# Minibinder mutations against a TerB family protein

A tryptophan on a helix marks the binding site on this TerB family tellurite resistance protein from a Saprospiraceae bacterium. Its broad ring shares the helix with a valine, an isoleucine and several charged side chains.

Target sequence, possibly one domain of the protein: MTPYFEMLSESEYQQLKDALALITVYIAGADGSIDKEEMEWAEKVTEIRSYKMTDDLLGFYQELNADFPEKVNTFLKELPTDTNARNAAVESKLAALNPIMAQLDLPVGAHLYKSYITFAHHVAKATGGFLGFFSISPKEKALLGLTMITPIVVEETEEE

Starting minibinder, 64 residues: LPEYNRKFSEIEKSYAADHGDEFAKQAKEYARELGIELPEDIDWKDPNQAAYYKFYIEDLYDMQ

This is the structural model for those sequences.
Amino acid sequence: MTPYFEMLSESEYQQLKDALALITVYIAGADGSIDKEEMEWAEKVTEIRSYKMTDDLLGFYQELNADFPEKVNTFLKELPTDTNARNAAVESKLAALNPIMAQLDLPVGAHLYKSYITFAHHVAKATGGFLGFFSISPKEKALLGLTMITPIVVEETEEE
Amino acid sequence: LPEYNRKFSEIEKSYAADHGDEFAKQAKEYARELGIELPEDIDWKDPNQAAYYKFYIEDLYDMQ
């Protein structure tokens, strides 16, 4: 556990890390079938973030990267196979992050929220979306807002 | 780039080869805004290199 998260229990911290695997399953499975290329891209995104990220999240991504593929596979086995049931289960687990994220210092919580939103977009794009081969599907687009997670933002003024 | 070695179809390879200059332009614009230098020897017509470096710089930009 990095210093930015030391107000949390180990269970709470693990839930925040598990969110990346949950988001992967949520987005990659949005059309019913689990998209292998989106899953492999999610693994690469997590790895790249473990090398370069905001100072407060770098150690967090380094820790979750260590077992990210295994966590994705574990959730694929544990979650319902029916798409609607799987989505509902993921949404419930992600909503449970709200009281945990509320314990973080505001700048850290805002960065973490932003990292979840951007991660979902990256999974949905896969490498093909980044190169312009195709666009995000309507079903994936509907899920990208991660609306079960309460936004945490820091207001910026023009003087900053 | 040995860590990112996705297999691309012939259609995807042809598209990437045709659009390599556009990939480079998009990535360099983000890099300029961030004040970051990209390696000069990137083969932007290789879809693996294009995807890796385009993502790297766009992710940093999105997190600002």
């Amino acid at each position: 556990m990095t210093p930015y998260f030391e107000m949390l229990s180990e269970s709470e911290y693990q839930q925040l890390k598990d969110a990346l695997a949950l988001i992967t399953v949520y987005i990659a499975g949005a059309d019913g079938s689990i998209d292998k290329e989106e899953m492999e891209w999610a693994e690469k995104v997590t790895e790249i973030r473990s090398y370069k990220m905001t100072d407060d999240l770098l150690g967090f991504y380094q820790e979750l990267n260590a077992d990210f593929p295994e966590k994705v596979n574990t959730f694929l086995k544990e979650l319902p196979t029916d798409t609607n049931a799987r989505n509902a289960a993921v949404e419930s687990k992600l909503a449970a992050l709200n009281p945990i994220m509320a314990q973080l210092d505001l700048p850290v919580g805002a960065h973490l929220y932003k990292s979840y939103i951007t991660f979902a977009h990256h999974v949905a794009k896969a490498t093909g979306g980044f190169l312009g081969f195709f666009s995000i599907s309507p079903k994936e687009k509907a899920l990208l807002g991660l609306t079960m997670i309460t936004p945490i933002v820091v207001e910026e003024t023009e003087e900053e | 780039l040995p860590e990112y070695n996705r297999k691309f179809s012939e259609i995807e390879k042809s598209y990437a080869a045709d659009h390599g200059d556009e990939f480079a332009k998009q990535a360099k614009e983000y890099a300029r805004e961030l004040g970051i230098e990209l390696p000069e020897d990137i083969d932007w017509k290789d879809p693996n290199q294009a995807a890796y470096y385009k993502f790297y710089i766009e992710d940093l930009y999105d997190m600002q």

All structures and effects on binding here are computed predictions, presumably reasonable guesses but never measured.

At the start, binder helix 2 supplies most of the interface. Its F55 rests against target W41, V45, I48 and H122, its D59 pairs with target R49, and its M63 lies against target M53, K114 and S115. Each mutant is made from and compared with the reference, the best design so far, and its mutations carry forward only if it becomes the new reference.

## 1. Y4E and L60Q

Together, Y4E and L60Q are predicted to be harmful. In the reference, Y4 in the binder's N-terminal loop covers target W41 and K44, while L60 on helix 2 leans on target K52. The mutant cannot be placed reliably on the target. Lost nonpolar surface is a plausible cause, though neither mutation can be singled out.

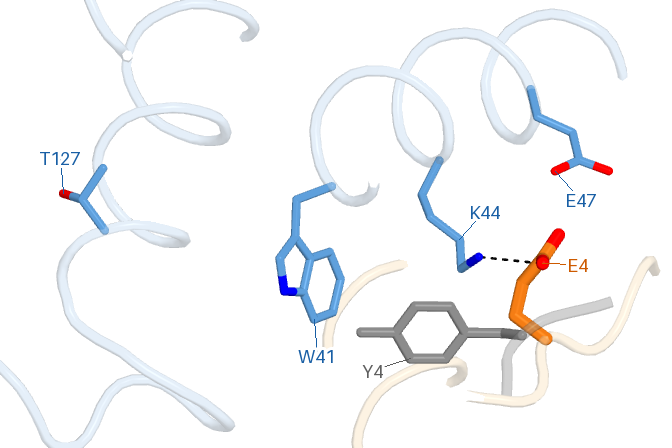
Y4E near target W41, K44 and E47, with the old side chain gray, the new one orange and target residues blue. The close-ups each come from a single predicted structure, whose polar contacts are dashed; some don't hold up in repeat predictions, and the text doesn't count them.

## 2. E12L

E12L, on helix 1, is predicted to be harmful. The glutamate has no stable target contact, yet the leucine leaves the binding pose uncertain. The position may prefer a polar side chain, but the contacts do not explain the result.

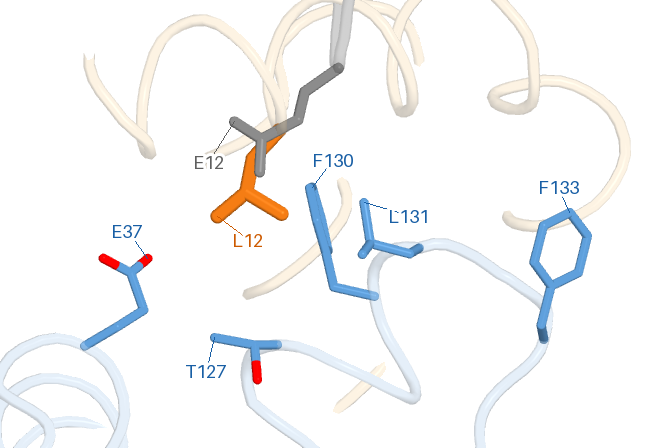
E12L with target T127, F130 and L131.

## 3. L1F, N5F, K7P and Y52F

The combination of L1F, N5F, K7P and Y52F is predicted to be helpful and becomes the reference. In the binder's loop, F5 meets target K44, E47, I48 and Y51, and P7 makes a backbone hydrogen bond to target K44. Neither position had a lasting contact before, and position 1 still has none. On helix 2, F52 keeps the tyrosine's contact with target I48 and adds Y51 and K52.

The pose shifts. Binder Y4 leaves target W41 and K44, and binder R6 trades its salt bridge with target E37 for backbone hydrogen bonds to K44 and E47. Broader coverage of the target helix may explain the gain, which belongs to the set as a whole.

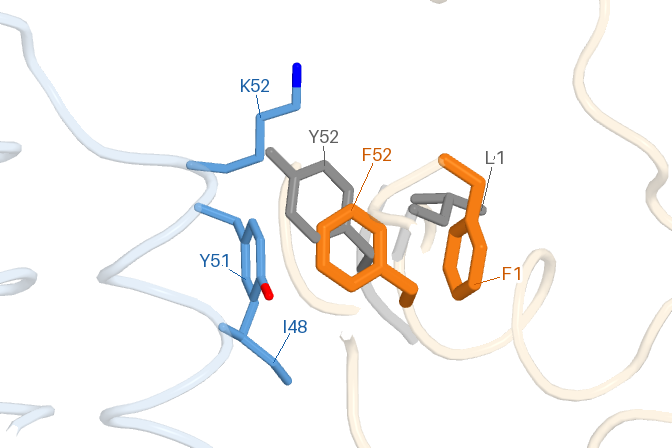
Y52F and L1F with target I48, Y51 and K52, the old binder laid onto the new pose.

## 4. L60R

L60R is predicted to be helpful and is kept. The leucine on helix 2 touches target M53, whereas arginine reaches both M53 and T54. Its greater length probably lets it lie along this target loop with its charge still in water.

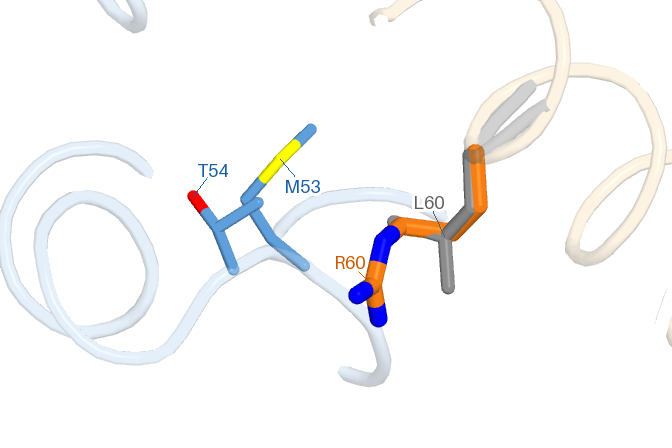
L60R beside target M53 and T54.

## 5. A24R and I57L

Pairing A24R on helix 1 with I57L on helix 2 is predicted to be helpful, and both carry forward. Neither position holds a target contact before or after, so the interface offers no explanation. An effect on the binder's own fold is possible.

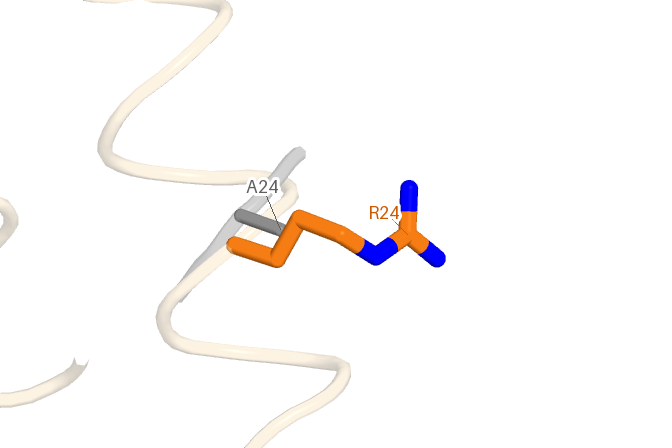
A24R, with no target residue close enough to draw.

## 6. P2K, Y4L, Y15N and R60S

The mutant with P2K, Y4L, Y15N and R60S is predicted to be very harmful. In the binder's loop, position 2 loses target Y51 while L4 settles against it. On helix 1, N15 touches target F130 but gives up the tyrosine's packing and backbone hydrogen bond with L131. Binder S60 loses target M53 and T54 and only grazes K52.

In the shifted pose, binder F5 also leaves target K44, E47 and I48. A new salt bridge from binder D59 to target K52 apparently cannot offset such widespread losses.

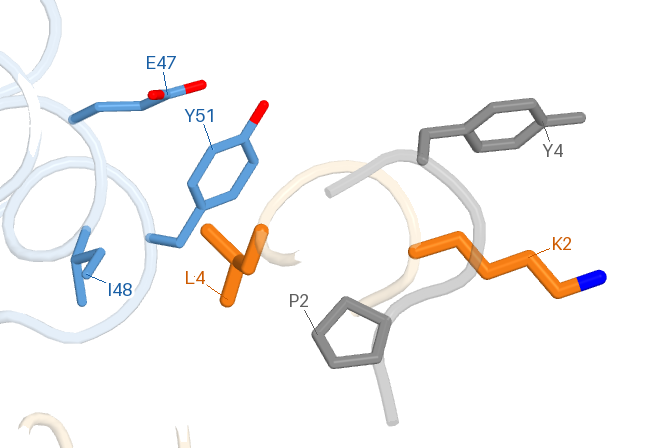
Y4L and P2K with target E47, I48 and Y51, the old binder laid onto the new pose.

## 7. Y56N

On its own, Y56N is predicted to be very harmful. The helix 2 tyrosine lies against target K52. Asparagine keeps that contact, adds target I48 and hydrogen bonds to the K52 backbone, while binder R60 loses target T54. These changes hardly explain so large a drop, though a small amide may be a poor substitute for a ring along the lysine's hydrocarbon stem.

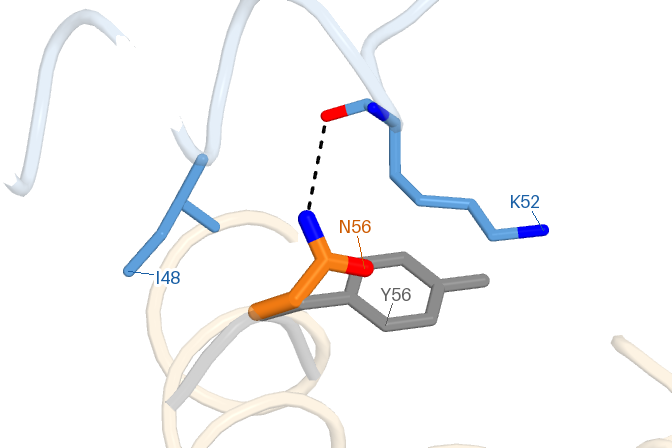
Y56N beside target I48 and K52.

## 8. E12V and D59N

E12V with D59N is predicted to be very harmful. In this reference, binder E12 touches target W41, T127 and F130 and hydrogen bonds to T127; valine retains only F130. Binder D59 has a salt bridge to target R49 and a hydrogen bond to H122, whereas neutral asparagine has just a hydrogen bond to R49.

Helix 2 picks up contacts elsewhere, but binder Y15 loses target L131. Either mutation could account for the drop.

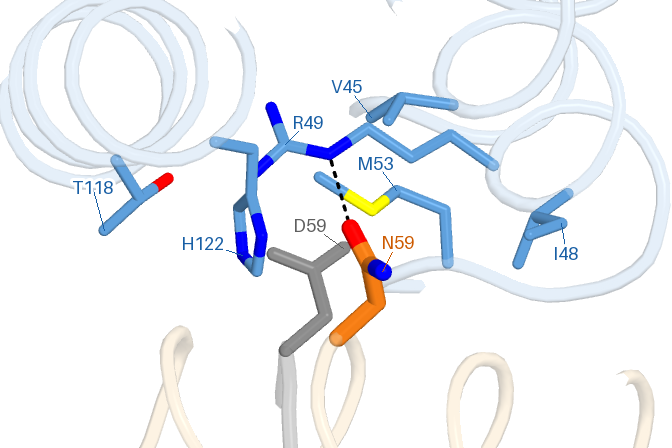
D59N among target R49, M53, T118 and H122.

## 9. K13L, G20I and K28E

The helix 1 mutations K13L, G20I and K28E are predicted to be helpful as a group and enter the reference. None of the old or new residues engages the target consistently. Replacing a flexible glycine might steady the helix, and the more negative charge might suit a site rich in lysine, but no contact supports either idea.

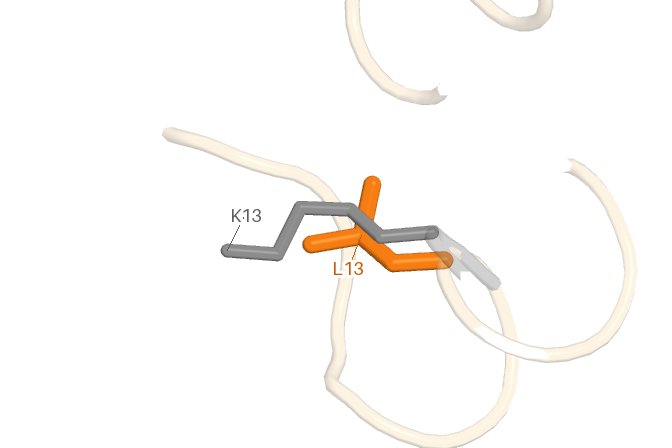
K13L, with no target residue within drawing range.

## 10. F5L, R6D, F55Y and R60F

Combining F5L, R6D, F55Y and R60F is predicted to be very harmful. The mutations disturb binder F5 on the target helix, the salt bridge from binder R6 to target E47, binder F55 beside target W41 and binder R60 on target M53. No dependable pose remains. Aspartate might repel target E47, but the individual effects cannot be separated.

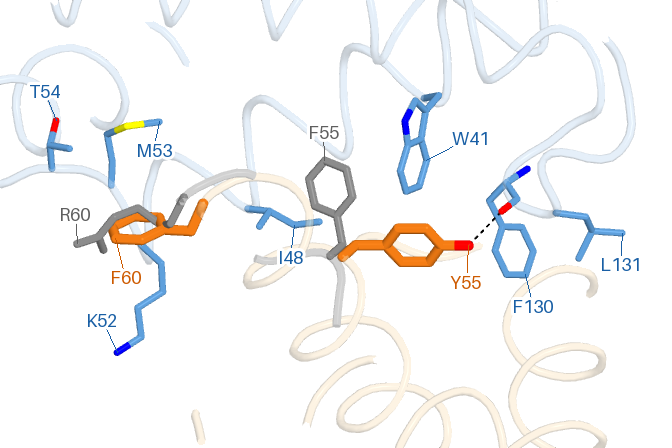
F55Y and R60F with target W41, I48, M53 and T54.

## 11. E12D and F55M

E12D plus F55M is predicted to be harmful. The shorter binder D12 loses target W41, though it stays on F130 and hydrogen bonds to its backbone. Binder M55 keeps target W41 and I48 and gains F130, but drops V45 and H122. Binder Y15 also loses its hydrogen bond to target L131. Shorter reach at position 12 or the missing ring at 55 could be responsible.

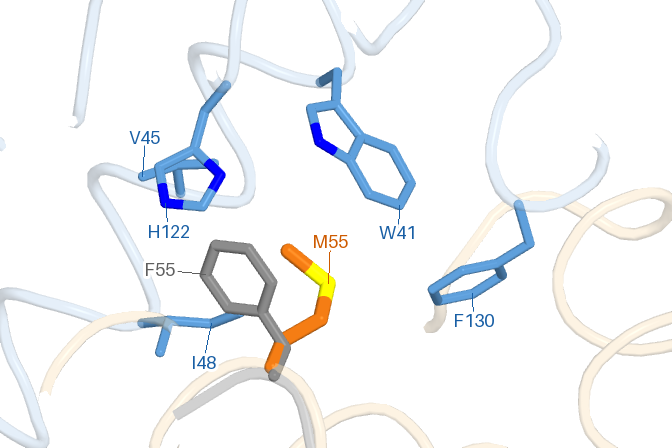
F55M among target W41, V45, I48, H122 and F130.

## 12. Q26E

Q26E is predicted to be harmless but brings no gain, so the reference stands. Neither side chain at this helix 1 position has a lasting target contact, which fits the neutral outcome.

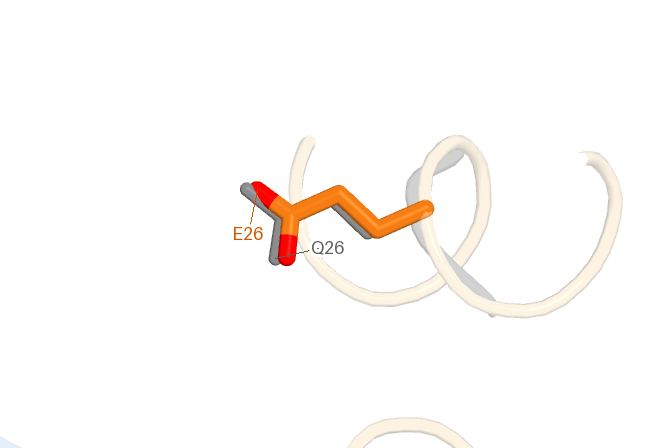
Q26E, with no target residue near enough to show.

## 13. Y4L and E12H

The pair Y4L and E12H is predicted to be harmless, about level with the reference, and is not kept. Binder L4 brushes target E47 and Y51 as the tyrosine does. Binder H12 preserves the contacts with target W41 and F130 and adds T127, while binder I11 gains target L131. Position 12 therefore seems able to do without a negative charge if its side chain is polar and reaches far enough.

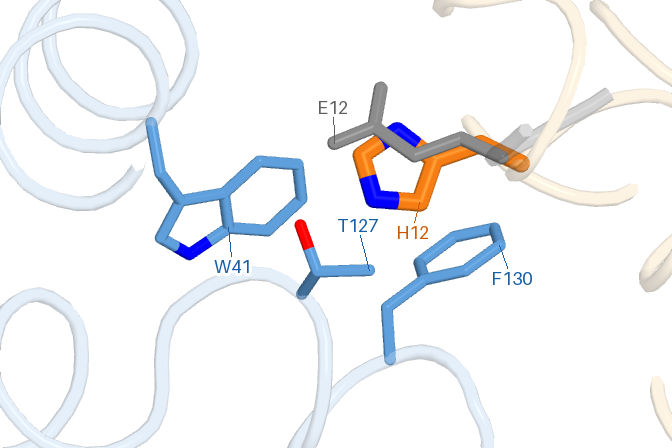
E12H beside target W41, T127 and F130.

## 14. F52R

F52R is predicted to be very harmful. The helix 2 phenylalanine sits against target I48 and K52, and with arginine the binder has no reliable placement. A positive charge is probably ill suited to a spot between an isoleucine and a lysine.

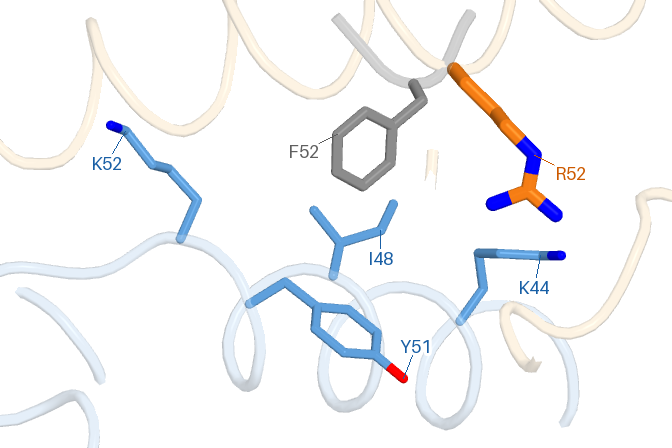
F52R with target K44, I48, Y51 and K52.

## 15. F55Y

Taken alone, F55Y is predicted to be harmless, with no advantage, and the reference keeps F55. Tyrosine holds target W41 but loses V45, I48 and H122, suggesting that an aromatic ring against the tryptophan may be enough. This mutation by itself is thus unlikely to explain mutant 10.

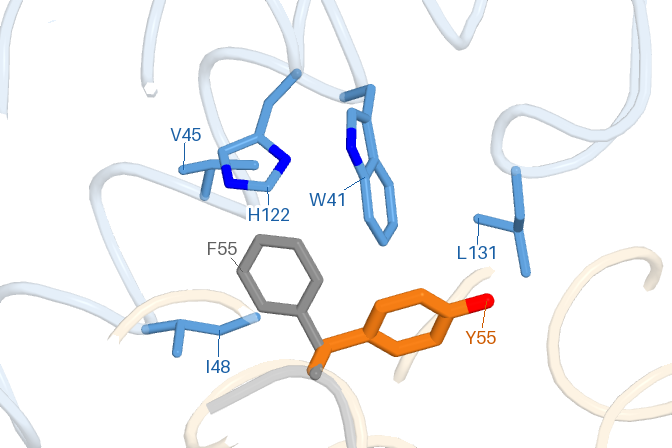
F55Y among target W41, V45, I48 and H122.

## 16. D59N

D59N by itself is predicted to be very harmful. Aspartate links helix 2 to target R49 and H122, and with asparagine the pose becomes uncertain. Since the two side chains are nearly the same shape, the negative charge facing R49 is probably what matters. This mutation could suffice to explain mutant 8.

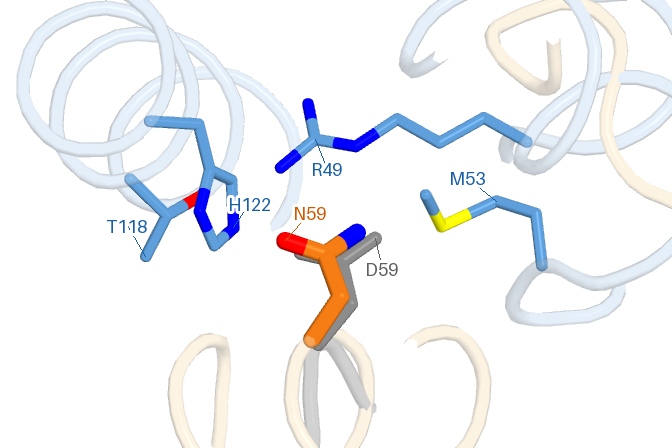
D59N with target R49 and H122, the mutant laid onto the reference pose.

## 17. F5R, P7D, Y15I and Y56L

As a set, F5R, P7D, Y15I and Y56L are predicted to be very harmful. Binder R5 keeps none of the phenylalanine's packing, D7 skims target K44 as the proline does, and neighbouring R6 loses its backbone hydrogen bonds to target K44 and E47. Binder I15 stays on target L131 without the hydrogen bond, while binder L56 touches target I48 as well as K52. A looser loop or the loss of either tyrosine could contribute.

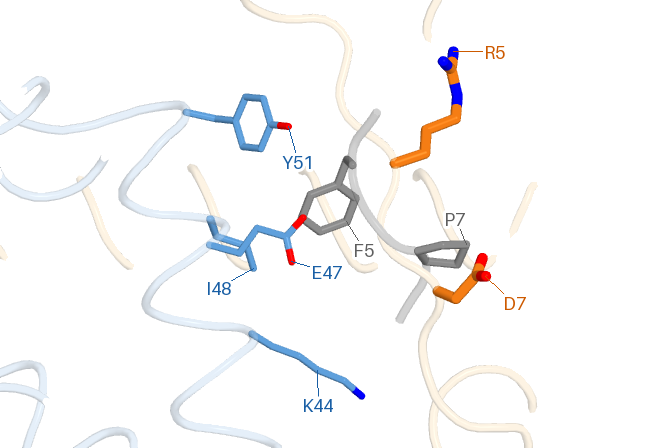
F5R and P7D with target K44, E47, I48 and Y51.

## 18. F5R

F5R alone is predicted to be helpful and becomes the reference. Where phenylalanine spans target K44, E47, I48 and Y51, arginine packs only against Y51 and comes near the like charge of K52.

The gain may come from the surrounding rearrangement. Binder Y4 settles on target Y51, binder P7 meets target I48, and binder E12 forms a salt bridge with target K44. Binder R6 loses a backbone hydrogen bond to K44 but also escapes its positive charge, and binder P2 leaves target Y51.

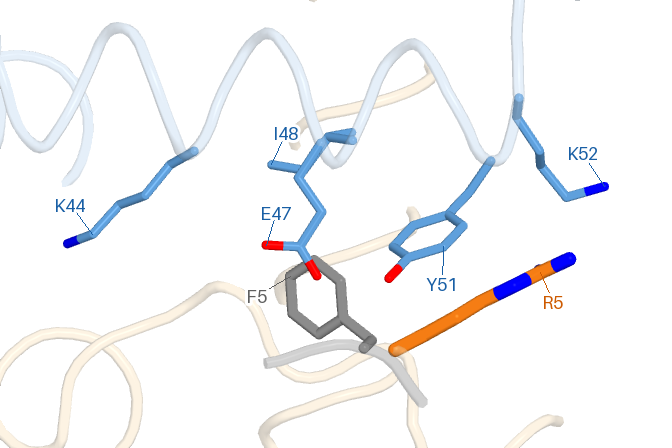
F5R with target K44, E47, I48, Y51 and K52.

## 19. S9T, Y15I, D62K and M63A

The mutant carrying S9T, Y15I, D62K and M63A is predicted to be very harmful. In the reference, binder S9 in the loop lightly touches target K44, and binder D62 on helix 2 grazes target K114 and T118. Binder Y15 covers target F130 and L131, and binder M63 nestles among target M53, K114, S115 and T118. The mutant has no trustworthy pose. Smaller side chains at 15 and 63, or a lysine near target K114, are plausible causes.

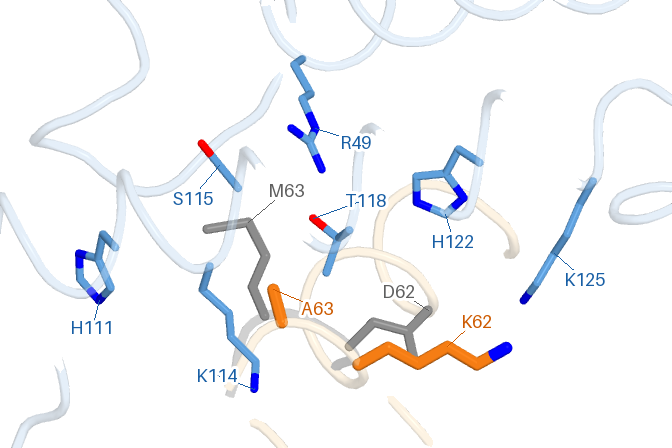
M63A and D62K with target K114, S115 and T118, the mutant laid onto the reference pose.

## The final design

Mutant 18 is the best overall, with a confidently modelled interface, and is predicted to be far better than the start. It carries L1F, N5R, K7P, K13L, G20I, A24R, K28E, Y52F, I57L and L60R.

Final sequence: FPEYRRPFSEIELSYAADHIDEFRKQAEEYARELGIELPEDIDWKDPNQAAFYKFYLEDRYDMQ

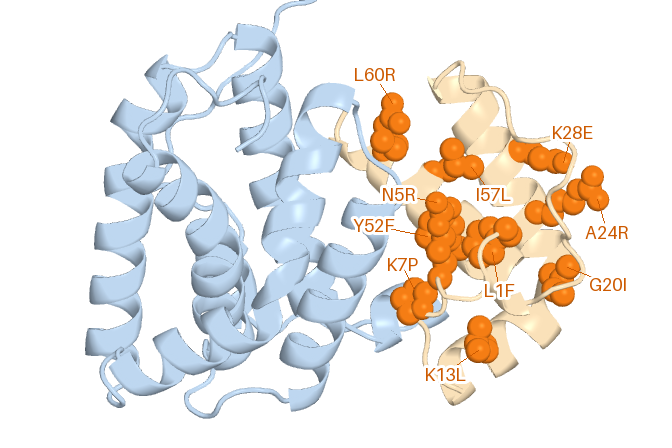
The final complex, with the target pale blue, the binder pale orange and side chains that differ from the start as orange spheres.

## What this target wants

The predictions favor an interface carried by binder helix 2. It needs an acid at 59 facing target R49 and H122, and aromatic rings at 52, 55 and 56 over target W41, I48 and K52. Arginine at 60 is preferred to leucine beside target M53 and T54. Methionine at 63 packs broadly, though its contribution is not isolated.

On helix 1, they favor a polar side chain at 12 long enough to reach target W41, and probably tyrosine at 15 against target F130 and L131, although that position changes only in combinations. In the loop, arginine at 5 is preferred to phenylalanine, with binder Y4 and P7 covering target Y51 and I48.

The changes to avoid are neutralizing binder D59, putting a positive charge at 52, shrinking Y56 to a small amide and placing an aliphatic side chain at 12.